# Mutations at the interface between a nanobody and archaeal ribosomal protein uL23

The nanobody covered a mixed surface on uL23, a protein of the archaeal large ribosomal subunit. Two helical segments presented acidic side chains among small hydrophobic patches, and a neighbouring loop offered both nonpolar side chains and polar backbone groups.

Target sequence: MKNPHDVIVHPLITEKTVATMERDNILTFIVTMESNKQDIYNAVEELYEVEVEKVSTTVLSSGKKKAYVKLKEEYPADEVATKIGVF

Starting nanobody sequence: QVQLQESGGGLVQPGGSLRLSCAASGFSSRIYFMYWVRQAPGEGREWVSVISLYNGRTYYADSVKGRFTIARDNVKNTLYLLMDSLKSDDTAVYYCAALEIDDALNTYFIHWGQGTQVTVSS

Predicted complex (target, then binder):
């Protein structure tokens, strides 16, 4: 099922991800293992009403999938992060 | 331990103004964001405004943009919300919140104040 809430598990908020948000306009999420880049692309655009430039993923040693979601320049990532709810 | 205490709420007529304060103690350098969040009776929490302690930028919910201003006094460790052009829809309990990042555990948690009531009615 490709409901956006079945793709995005939660945001990943660390000092490193805050830095990349500011530096590179990237939001970082933990996503479901069965999600592909297009699922993540669509879920983020739908949930947060933004345009995504690029999605990258990696599988962590814990077995979780991490997604780096670069937003288009028109959508500052730190502003959009406030739309994820109270961080 | 971070402790947050809001004040400045009260009863005000539509079109009026209030300044909310949030006194902070036990503050650490690991606090990256501070927020105003409100909750009307029978409704969920709604974020109102956020200030980044990382870069100083401020953000507002569309419902308050242009009417509310978030500000911080680093000397007093006090967060403010300046509310102008108040409407009945602004009636809520207003909470101050602070986001602390725990890099050692790769997690974060949010410290909450107890809230202050704002009532806008004629």
């Amino acid at each position: 099922m490709k409901n956006p809430h079945d793709v995005i598990v939660h945001p990943l908020i660390t000092e490193k991800t805050v830095a990349t948000m500011e530096r590179d306009n990237i939001l970082t999420f933990i996503v479901t293992m069965e999600s592909n880049k297009q699922d993540i692309y669509n879920a983020v655009e739908e949930l947060y009403e933004v345009e995504v430039e690029k999605v990258s993923t990696t599988v962590l040693s814990s077995g979780k999938k991490k997604a780096y979601v670069k937003l288009k320049e028109e959508y500052p990532a730190d502003e959009v992060a406030t739309k994820i709810g109270v961080f | 331990q971070v402790q947050l205490q809001e004040s400045g709420g009260g009863l005000v007529q539509p079109g009026g103004s209030l300044r909310l304060s949030c006194a902070a103690s036990g503050f650490s350098s690991r606090i990256y964001f501070m927020y105003w969040v409100r909750q009307a009776p029978g409704e969920g929490r709604e974020w109102v405004s956020v200030i980044s302690l990382y870069n100083g930028r401020t953000y507002y919910a569309d419902s308050v943009k242009g009417r509310f201003t978030i500000a911080r006094d680093n000397v007093k460790n006090t967060l403010y919300l300046l509310m102008d052009s108040l409407k009945s829809d602004d009636t809520a309990v207003y909470y101050c919140a602070a986001l602390e990042i725990d890099d050692a555990l790769n997690t974060y948690f949010i410290h909450w104040g107890q809230g202050t009531q704002v009532t806008v009615s004629s």

All structures and outcomes were computed, and none was checked by experiment. Residues are numbered sequentially along each chain, without an antibody numbering scheme.

In the starting model, the nanobody's three binding loops divided the site. CDR1 reached target Glu15, Val18, Val86 and Phe87, CDR2 faced target Glu22, Asp78 and Glu79, and CDR3 lay along target Ile13 to Glu15. Each variant was made from and compared with the current lead, initially the starting design.

## Asparagine 106 to glutamate, tyrosine 108 to phenylalanine

In CDR3, Asn106 grazed target Leu12 and Thr14, while Tyr108 rested on target Ile13. Computed binding was essentially unchanged, and the variant was set aside. Glu106 remained just as peripheral and Phe108 kept the ring contact, suggesting that the tyrosine hydroxyl contributed little.

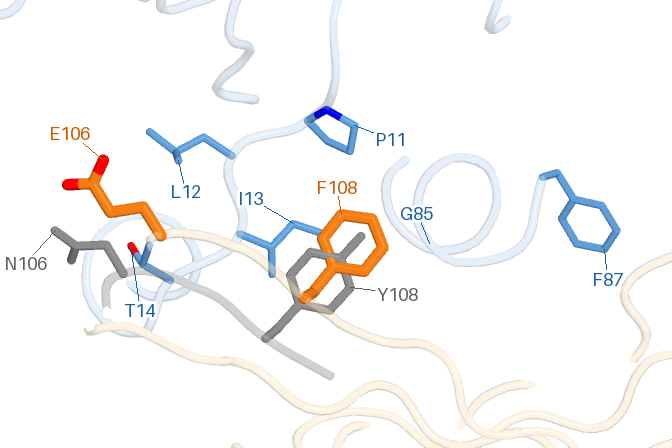
Binder Glu106 and Phe108 near target Leu12, Ile13 and Thr14, with old side chains gray, new ones orange and target residues blue. Throughout, dashed lines are the polar contacts of just the one model drawn; only those that persist from model to model count as bonds in the text.

## Phenylalanine 33 to valine, arginine 57 to glutamine, leucine 99 to tryptophan

Phe33 in CDR1 lay against target Val18 and Phe87, the latter also touched by Leu99 in CDR3. Arg57 in CDR2 formed salt bridges with target Glu22 and Asp78. The calculation disfavored the variant and found no reliable binding orientation. Lost charge pairing or poorly fitting side chains could have been responsible.

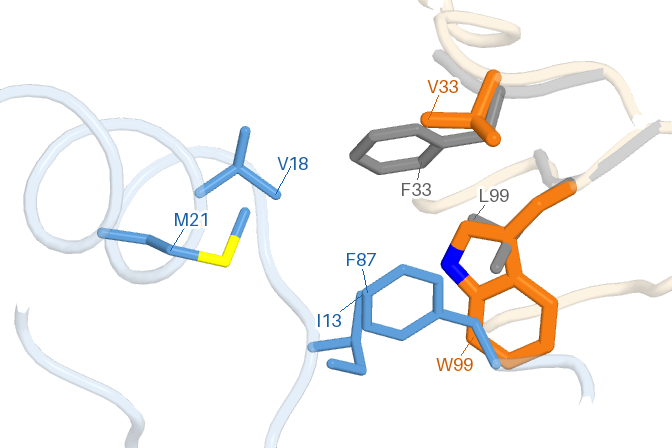
Binder Val33 and Trp99, overlaid on the lead's pose, near target Ile13, Val18, Met21 and Phe87.

## Tyrosine 35 to asparagine, asparagine 106 to histidine, tyrosine 108 to phenylalanine

Tyr35 in CDR1 covered target Val86 and Phe87, while binder Asn106 and Tyr108 bordered the target loop. These mutations were predicted to destabilize the complex, and the nanobody could not be placed with confidence. Asparagine may have covered the hydrophobic patch poorly, although its effect was not isolated.

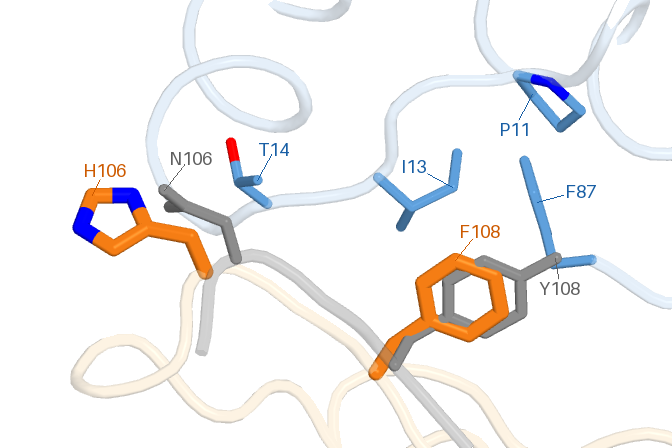
Binder His106 and Phe108, overlaid on the lead's pose, near target Pro11, Ile13, Thr14 and Phe87.

## Tyrosine 54 to serine, asparagine 106 to glutamate, threonine 107 to glycine

Tyr54 in CDR2 leaned on target Val18 and Glu22, whereas binder Asn106 and Thr107 only brushed the target loop. Computed binding went up, and this variant became the current lead.

Ser54 hydrogen-bonded to target Glu22. Glu106 settled against target Leu12 and Thr14, and both it and Gly107 formed backbone hydrogen bonds with the backbone of target Ile13. Because Glu106 had not done this beside threonine, removing that branched neighbour probably let the chains approach, though the gain belonged to the three mutations jointly.

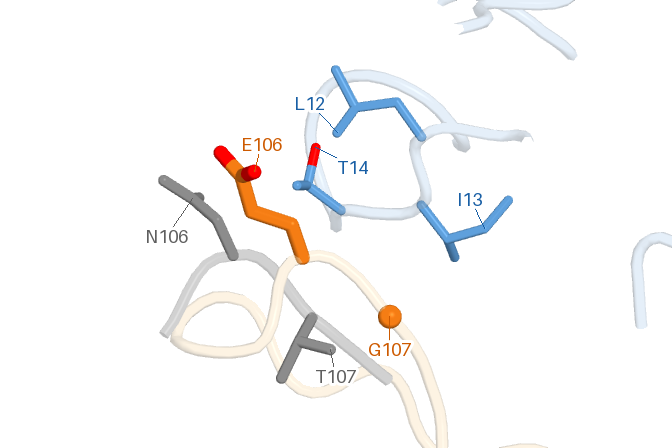
Binder Glu106 and Gly107 beside target Leu12, Ile13 and Thr14.

## Arginine 30 to lysine, glycine 107 to valine

Arg30 in CDR1 formed a salt bridge with target Glu15, and binder Gly107 bonded to target Ile13. Predicted stability hardly moved, so the lead was retained. Neither new residue held a steady contact, and binder Glu106 lost its backbone bond. A regained hydrogen bond from binder Tyr32 to target Glu15 may have partly compensated.

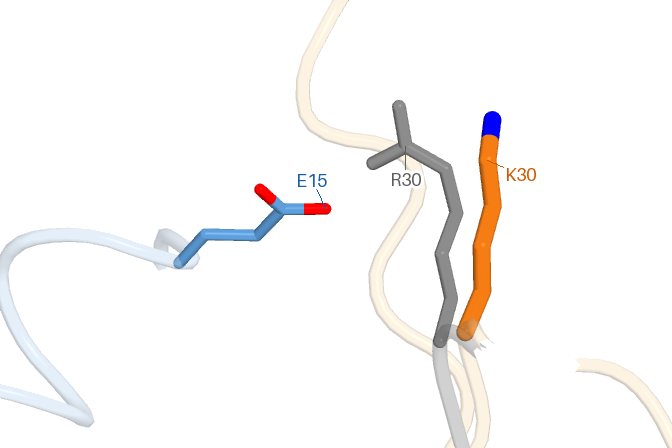
Binder arginine 30 to lysine, shown with target Glu15.

## Tyrosine 32 to arginine, aspartate 103 to histidine, glycine 107 to methionine

Tyr32 in CDR1 contacted target Glu15 and Val18. In CDR3, Asp103 and Gly107 hydrogen-bonded to the target backbone at Glu15 and Ile13, respectively. Computed binding went down, and no dependable pose emerged. Disturbing three contacts along one stretch may have outweighed any attraction between arginine and the acidic surface.

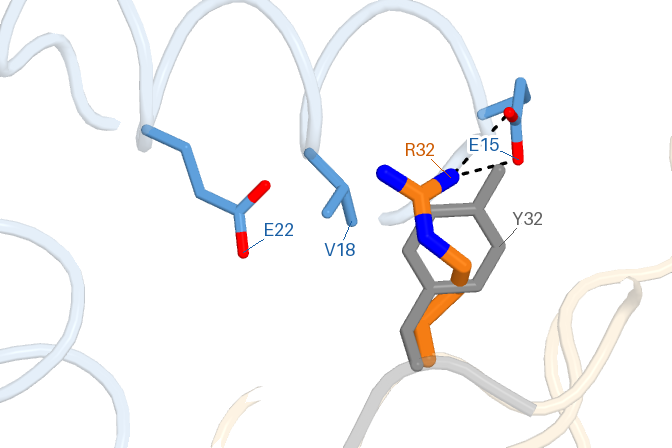
Binder tyrosine 32 to arginine, shown with target Glu15, Val18 and Glu22.

## Asparagine 55 to arginine, leucine 105 to arginine, tyrosine 108 to phenylalanine

Asn55 in CDR2 skimmed target Glu22 and Asp78. In CDR3, Leu105 had no stable partner and Tyr108 touched target Ile13. The calculation showed no clear preference, and the lead stayed. Arg55 met target Glu22 without a salt bridge, Arg105 remained free, and Phe108 added target Gly85, all apparently of little consequence.

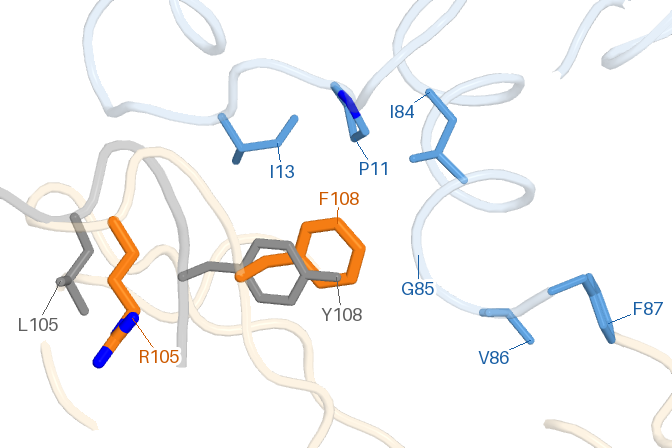
Binder Arg105 and Phe108 with target Pro11, Ile13 and Ile84 to Phe87.

## Serine 52 to isoleucine, leucine 99 to phenylalanine

Ser52 in CDR2 hydrogen-bonded to target Glu22, while binder Leu99 by now lacked a consistent contact. The pair was predicted to stabilize the complex and was carried forward. Ile52 packed against target Asp78, and Phe99 reached target Ile13. The added nonpolar bulk at one or both positions plausibly buried enough surface to repay the lost hydrogen bond.

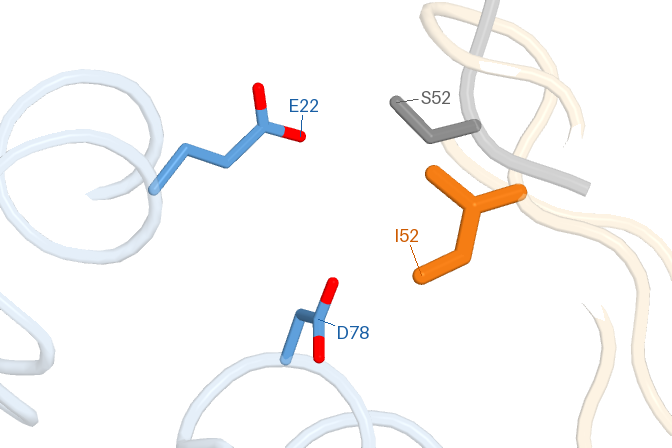
Binder serine 52 to isoleucine, shown with target Glu22 and Asp78.

## Tyrosine 35 to arginine, tyrosine 59 to isoleucine, glycine 107 to arginine

Binder Tyr35 touched target Val86, and Gly107 paired with target Ile13. Tyr59 in CDR2 lay across target Asp78 and Glu79, hydrogen-bonding to the former. Computed binding stayed level, and the mutations were not kept.

Ile59 retained only target Glu79, but Arg35 bonded to the backbone of target Thr82. Arg107 kept its backbone bond and reached target His10, and binder Arg57 gained a salt bridge with target Glu79. Gains and losses seemed to cancel.

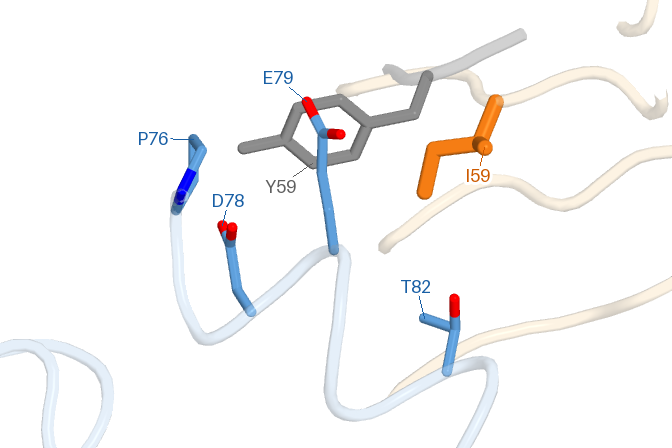
Binder tyrosine 59 to isoleucine, shown with target Pro76, Asp78, Glu79 and Thr82.

## Valine 50 to glutamine, arginine 57 to lysine, tyrosine 59 to histidine

Within CDR2, Val50 sat against target Thr82, while Arg57 and Tyr59 held target Asp78 by a salt bridge and a hydrogen bond. Computed binding fell sharply. Gln50 and His59 both hydrogen-bonded to the target helix, but Lys57 scarcely reached Asp78. The lost salt bridge and the cost of burying a polar glutamine were both plausible causes.

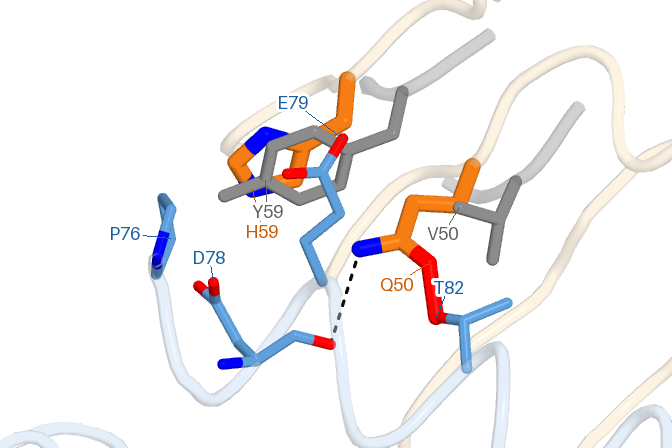
Binder Gln50 and His59 near target Pro76, Asp78, Glu79 and Thr82.

## Leucine 105 to arginine, tyrosine 108 to phenylalanine

Binder Leu105 still lacked a partner, and Tyr108 lay on target Ile13 and Gly85. The predicted effect was negligible, leaving the lead in place. Arg105 made no lasting contact, and Phe108 kept the tyrosine's contacts while adding target Ile84. Either ring appeared to suit this site.

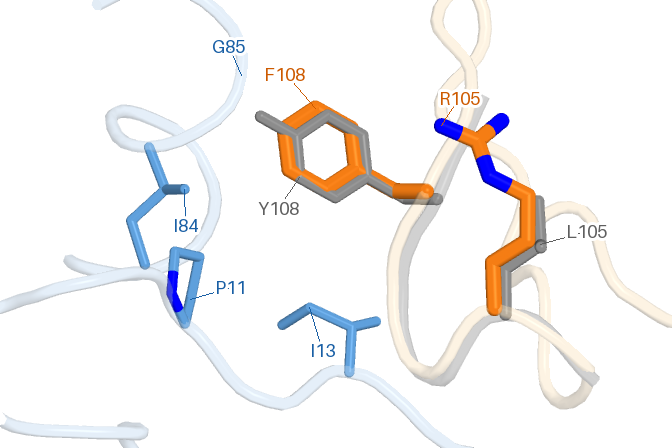
Binder Arg105 and Phe108 with target Pro11, Ile13, Ile84 and Gly85.

## Arginine 30 to serine, tyrosine 35 to valine, leucine 105 to arginine

On the binder, Arg30 now only grazed target Glu15, Tyr35 contacted target Val86, and Leu105 was unengaged. Favored by the calculation, this variant became the current lead.

Val35 kept the contact with target Val86, while Ser30 and Arg105 had no steady partners. Binder framework residue Trp47 gained a hydrogen bond to target Thr82 and contact with Glu79, and binder Tyr59 reached target Pro76. The smaller valine may have let its neighbours settle closer, although it was never tested alone.

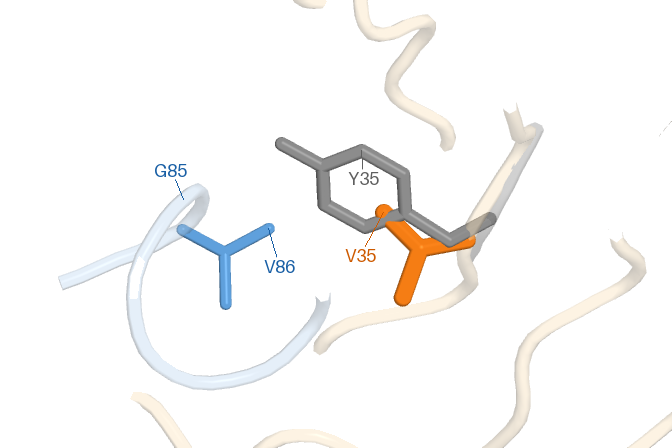
Binder tyrosine 35 to valine, shown with target Gly85 and Val86.

## Tyrosine 32 to phenylalanine, glutamate 106 to aspartate

Binder Tyr32 spanned target Val18, Met21 and Glu22, hydrogen-bonding to the last, and Glu106 lay along the target loop. The calculation strongly disfavored this pair. Asp106 preserved the loop contacts, but Phe32 lost target Met21 and Glu22 and shifted toward Ile13, which binder Phe99 and Ile101 no longer touched. This suggested that the hydroxyl positioned the ring, without excluding a cost from aspartate.

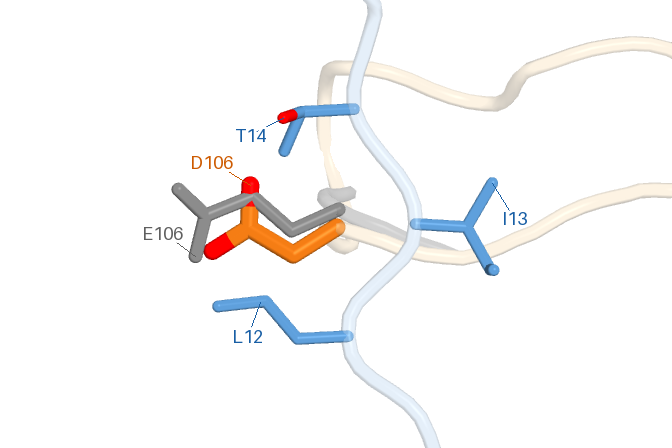
Binder glutamate 106 to aspartate, shown with target Leu12, Ile13 and Thr14.

## Isoleucine 52 to serine, glutamate 106 to asparagine, glycine 107 to threonine

Binder Ile52 touched target Asp78, and Glu106 and Gly107 paired with the backbone of target Ile13. Restoring the three starting residues was predicted to destabilize the complex severely. No trustworthy arrangement was found, possibly because CDR2 packing and CDR3 backbone pairing were weakened together.

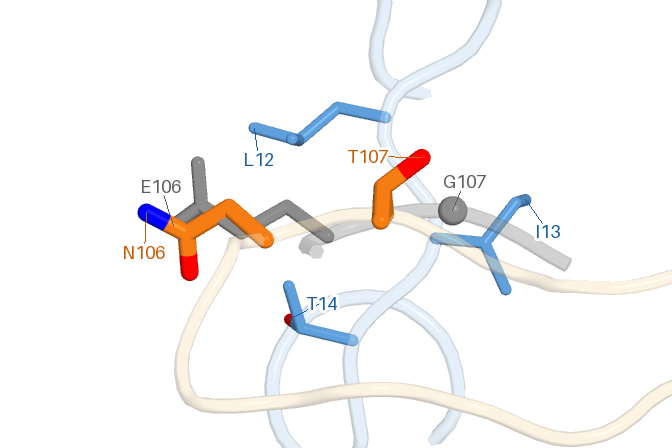
Binder Asn106 and Thr107 with target Leu12, Ile13 and Thr14.

## Tyrosine 108 to phenylalanine, phenylalanine 109 to threonine

In CDR3, Tyr108 contacted target Ile13 and Gly85, whereas Phe109 had no regular partner. Computed binding rose, and both mutations were adopted. Phe108 kept target Ile13, Thr109 stayed unengaged, and binder Phe99 exchanged target Ile13 for Val86. Since earlier variants containing Phe108 had brought no gain, Thr109 may have altered the loop's shape, but the contacts offered no clear explanation.

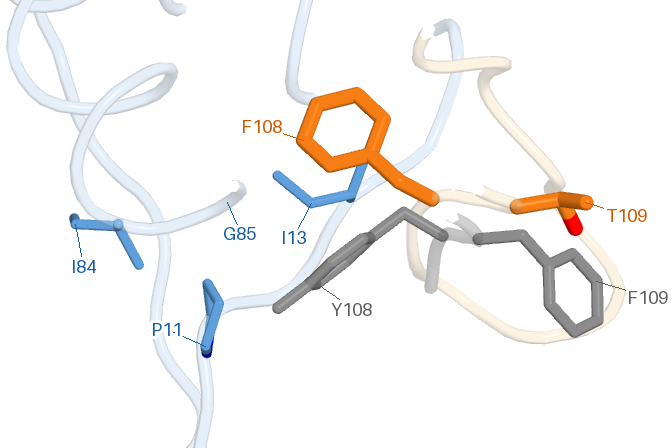
Binder Phe108 and Thr109 with target Pro11, Ile13, Ile84 and Gly85.

## Tyrosine 59 to asparagine, glutamate 106 to aspartate

Binder Tyr59 covered target Pro76, Asp78 and Glu79, while Glu106 touched target Leu12 and Thr14. The complex was predicted to be less stable. Asn59 lost the hydrogen bond to target Asp78 and merely brushed Glu79, and Asp106 kept its backbone bond but lost target Thr14. Both replacements were probably too short.

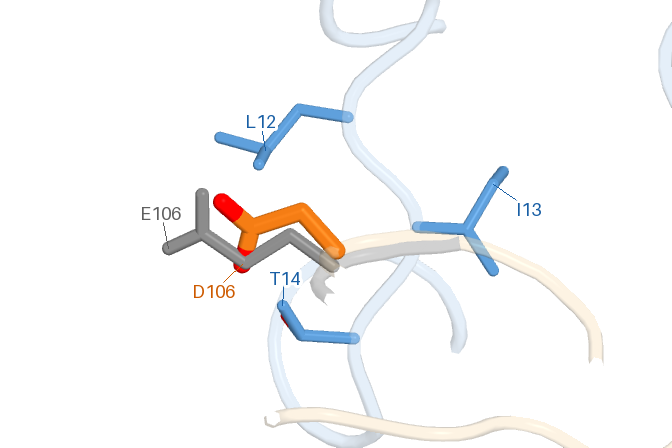
Binder glutamate 106 to aspartate, beside target Leu12, Ile13 and Thr14.

## Phenylalanine 99 to glutamate, isoleucine 101 to tyrosine

In CDR3, Phe99 rested on target Gly85 and Val86, and Ile101 on target Thr14, Glu15 and Val18. Computed binding dropped steeply, leaving no credible pose. Glutamate would have put a charge against a nonpolar patch, and tyrosine may have crowded the space that isoleucine filled.

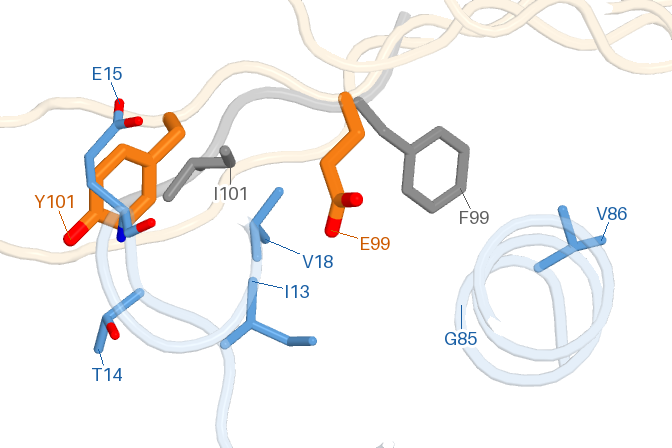
Binder Glu99 and Tyr101, overlaid on the lead's pose, near target Ile13 to Glu15, Val18, Gly85 and Val86.

## Tyrosine 32 to histidine, glycine 107 to serine

Binder Tyr32 engaged target Val18, Met21 and Glu22, and Gly107 bonded to target Ile13. This variant was disfavored by the calculation. Both replacements kept their hydrogen bonds, but His32 packed only against target Val18, and binder Val35 and Trp47 lost target Val86. Reduced coverage by the smaller ring may have contributed.

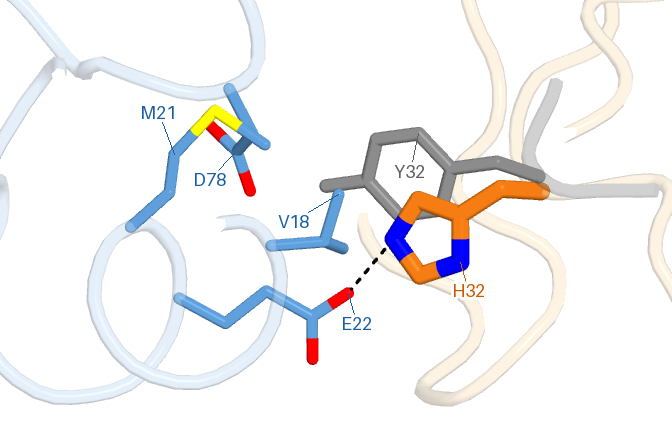
Binder tyrosine 32 to histidine, shown with target Val18, Met21, Glu22 and Asp78.

## The resulting design and the target's preferences

The best design was the lead that acquired Phe108 and Thr109, and its predicted binding was far better than that of the start. It also carried Ser30, Val35, Ile52, Ser54, Phe99, Arg105, Glu106 and Gly107, and its interface was modelled with confidence.

Final nanobody sequence: QVQLQESGGGLVQPGGSLRLSCAASGFSSSIYFMVWVRQAPGEGREWVSVIILSNGRTYYADSVKGRFTIARDNVKNTLYLLMDSLKSDDTAVYYCAAFEIDDAREGFTIHWGQGTQVTVSS

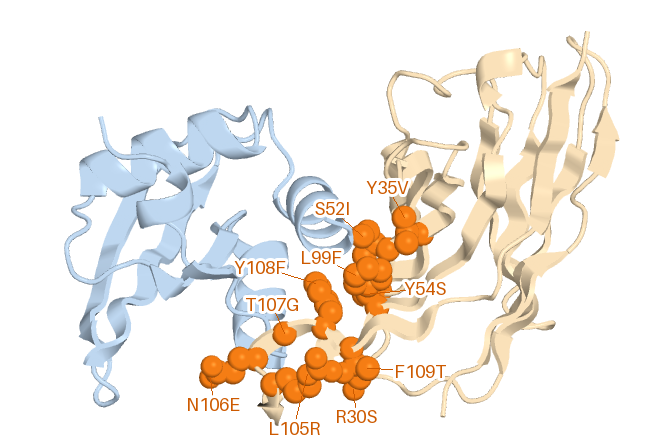
The final complex, with the target pale blue, the binder pale orange and mutated side chains as orange spheres.

Along the target loop, the predictions favored backbone pairing with Ile13 through binder Glu106 and Gly107, supported by Ile101, Asp103 and an aromatic ring at 108. Serine and arginine at 107 also allowed this pairing, whereas the β-branched valine and threonine did not.

On the target's acidic helices, the favored binder residues were tyrosines at 32 and 59, which combined broad packing with a hydrogen bond, along with Ser54 facing target Glu22 and Arg57 facing target Asp78. Hydrophobic binder residues, including Val35, Trp47, Val50, Ile52 and Phe99, covered the target from Asp78 to Val86.

The predictions argued against replacing Tyr32, losing the Arg57 salt bridge, shortening Glu106, or putting polar side chains at binder positions 50 and 99. Each of these cautions was inferred from mutations made in combination.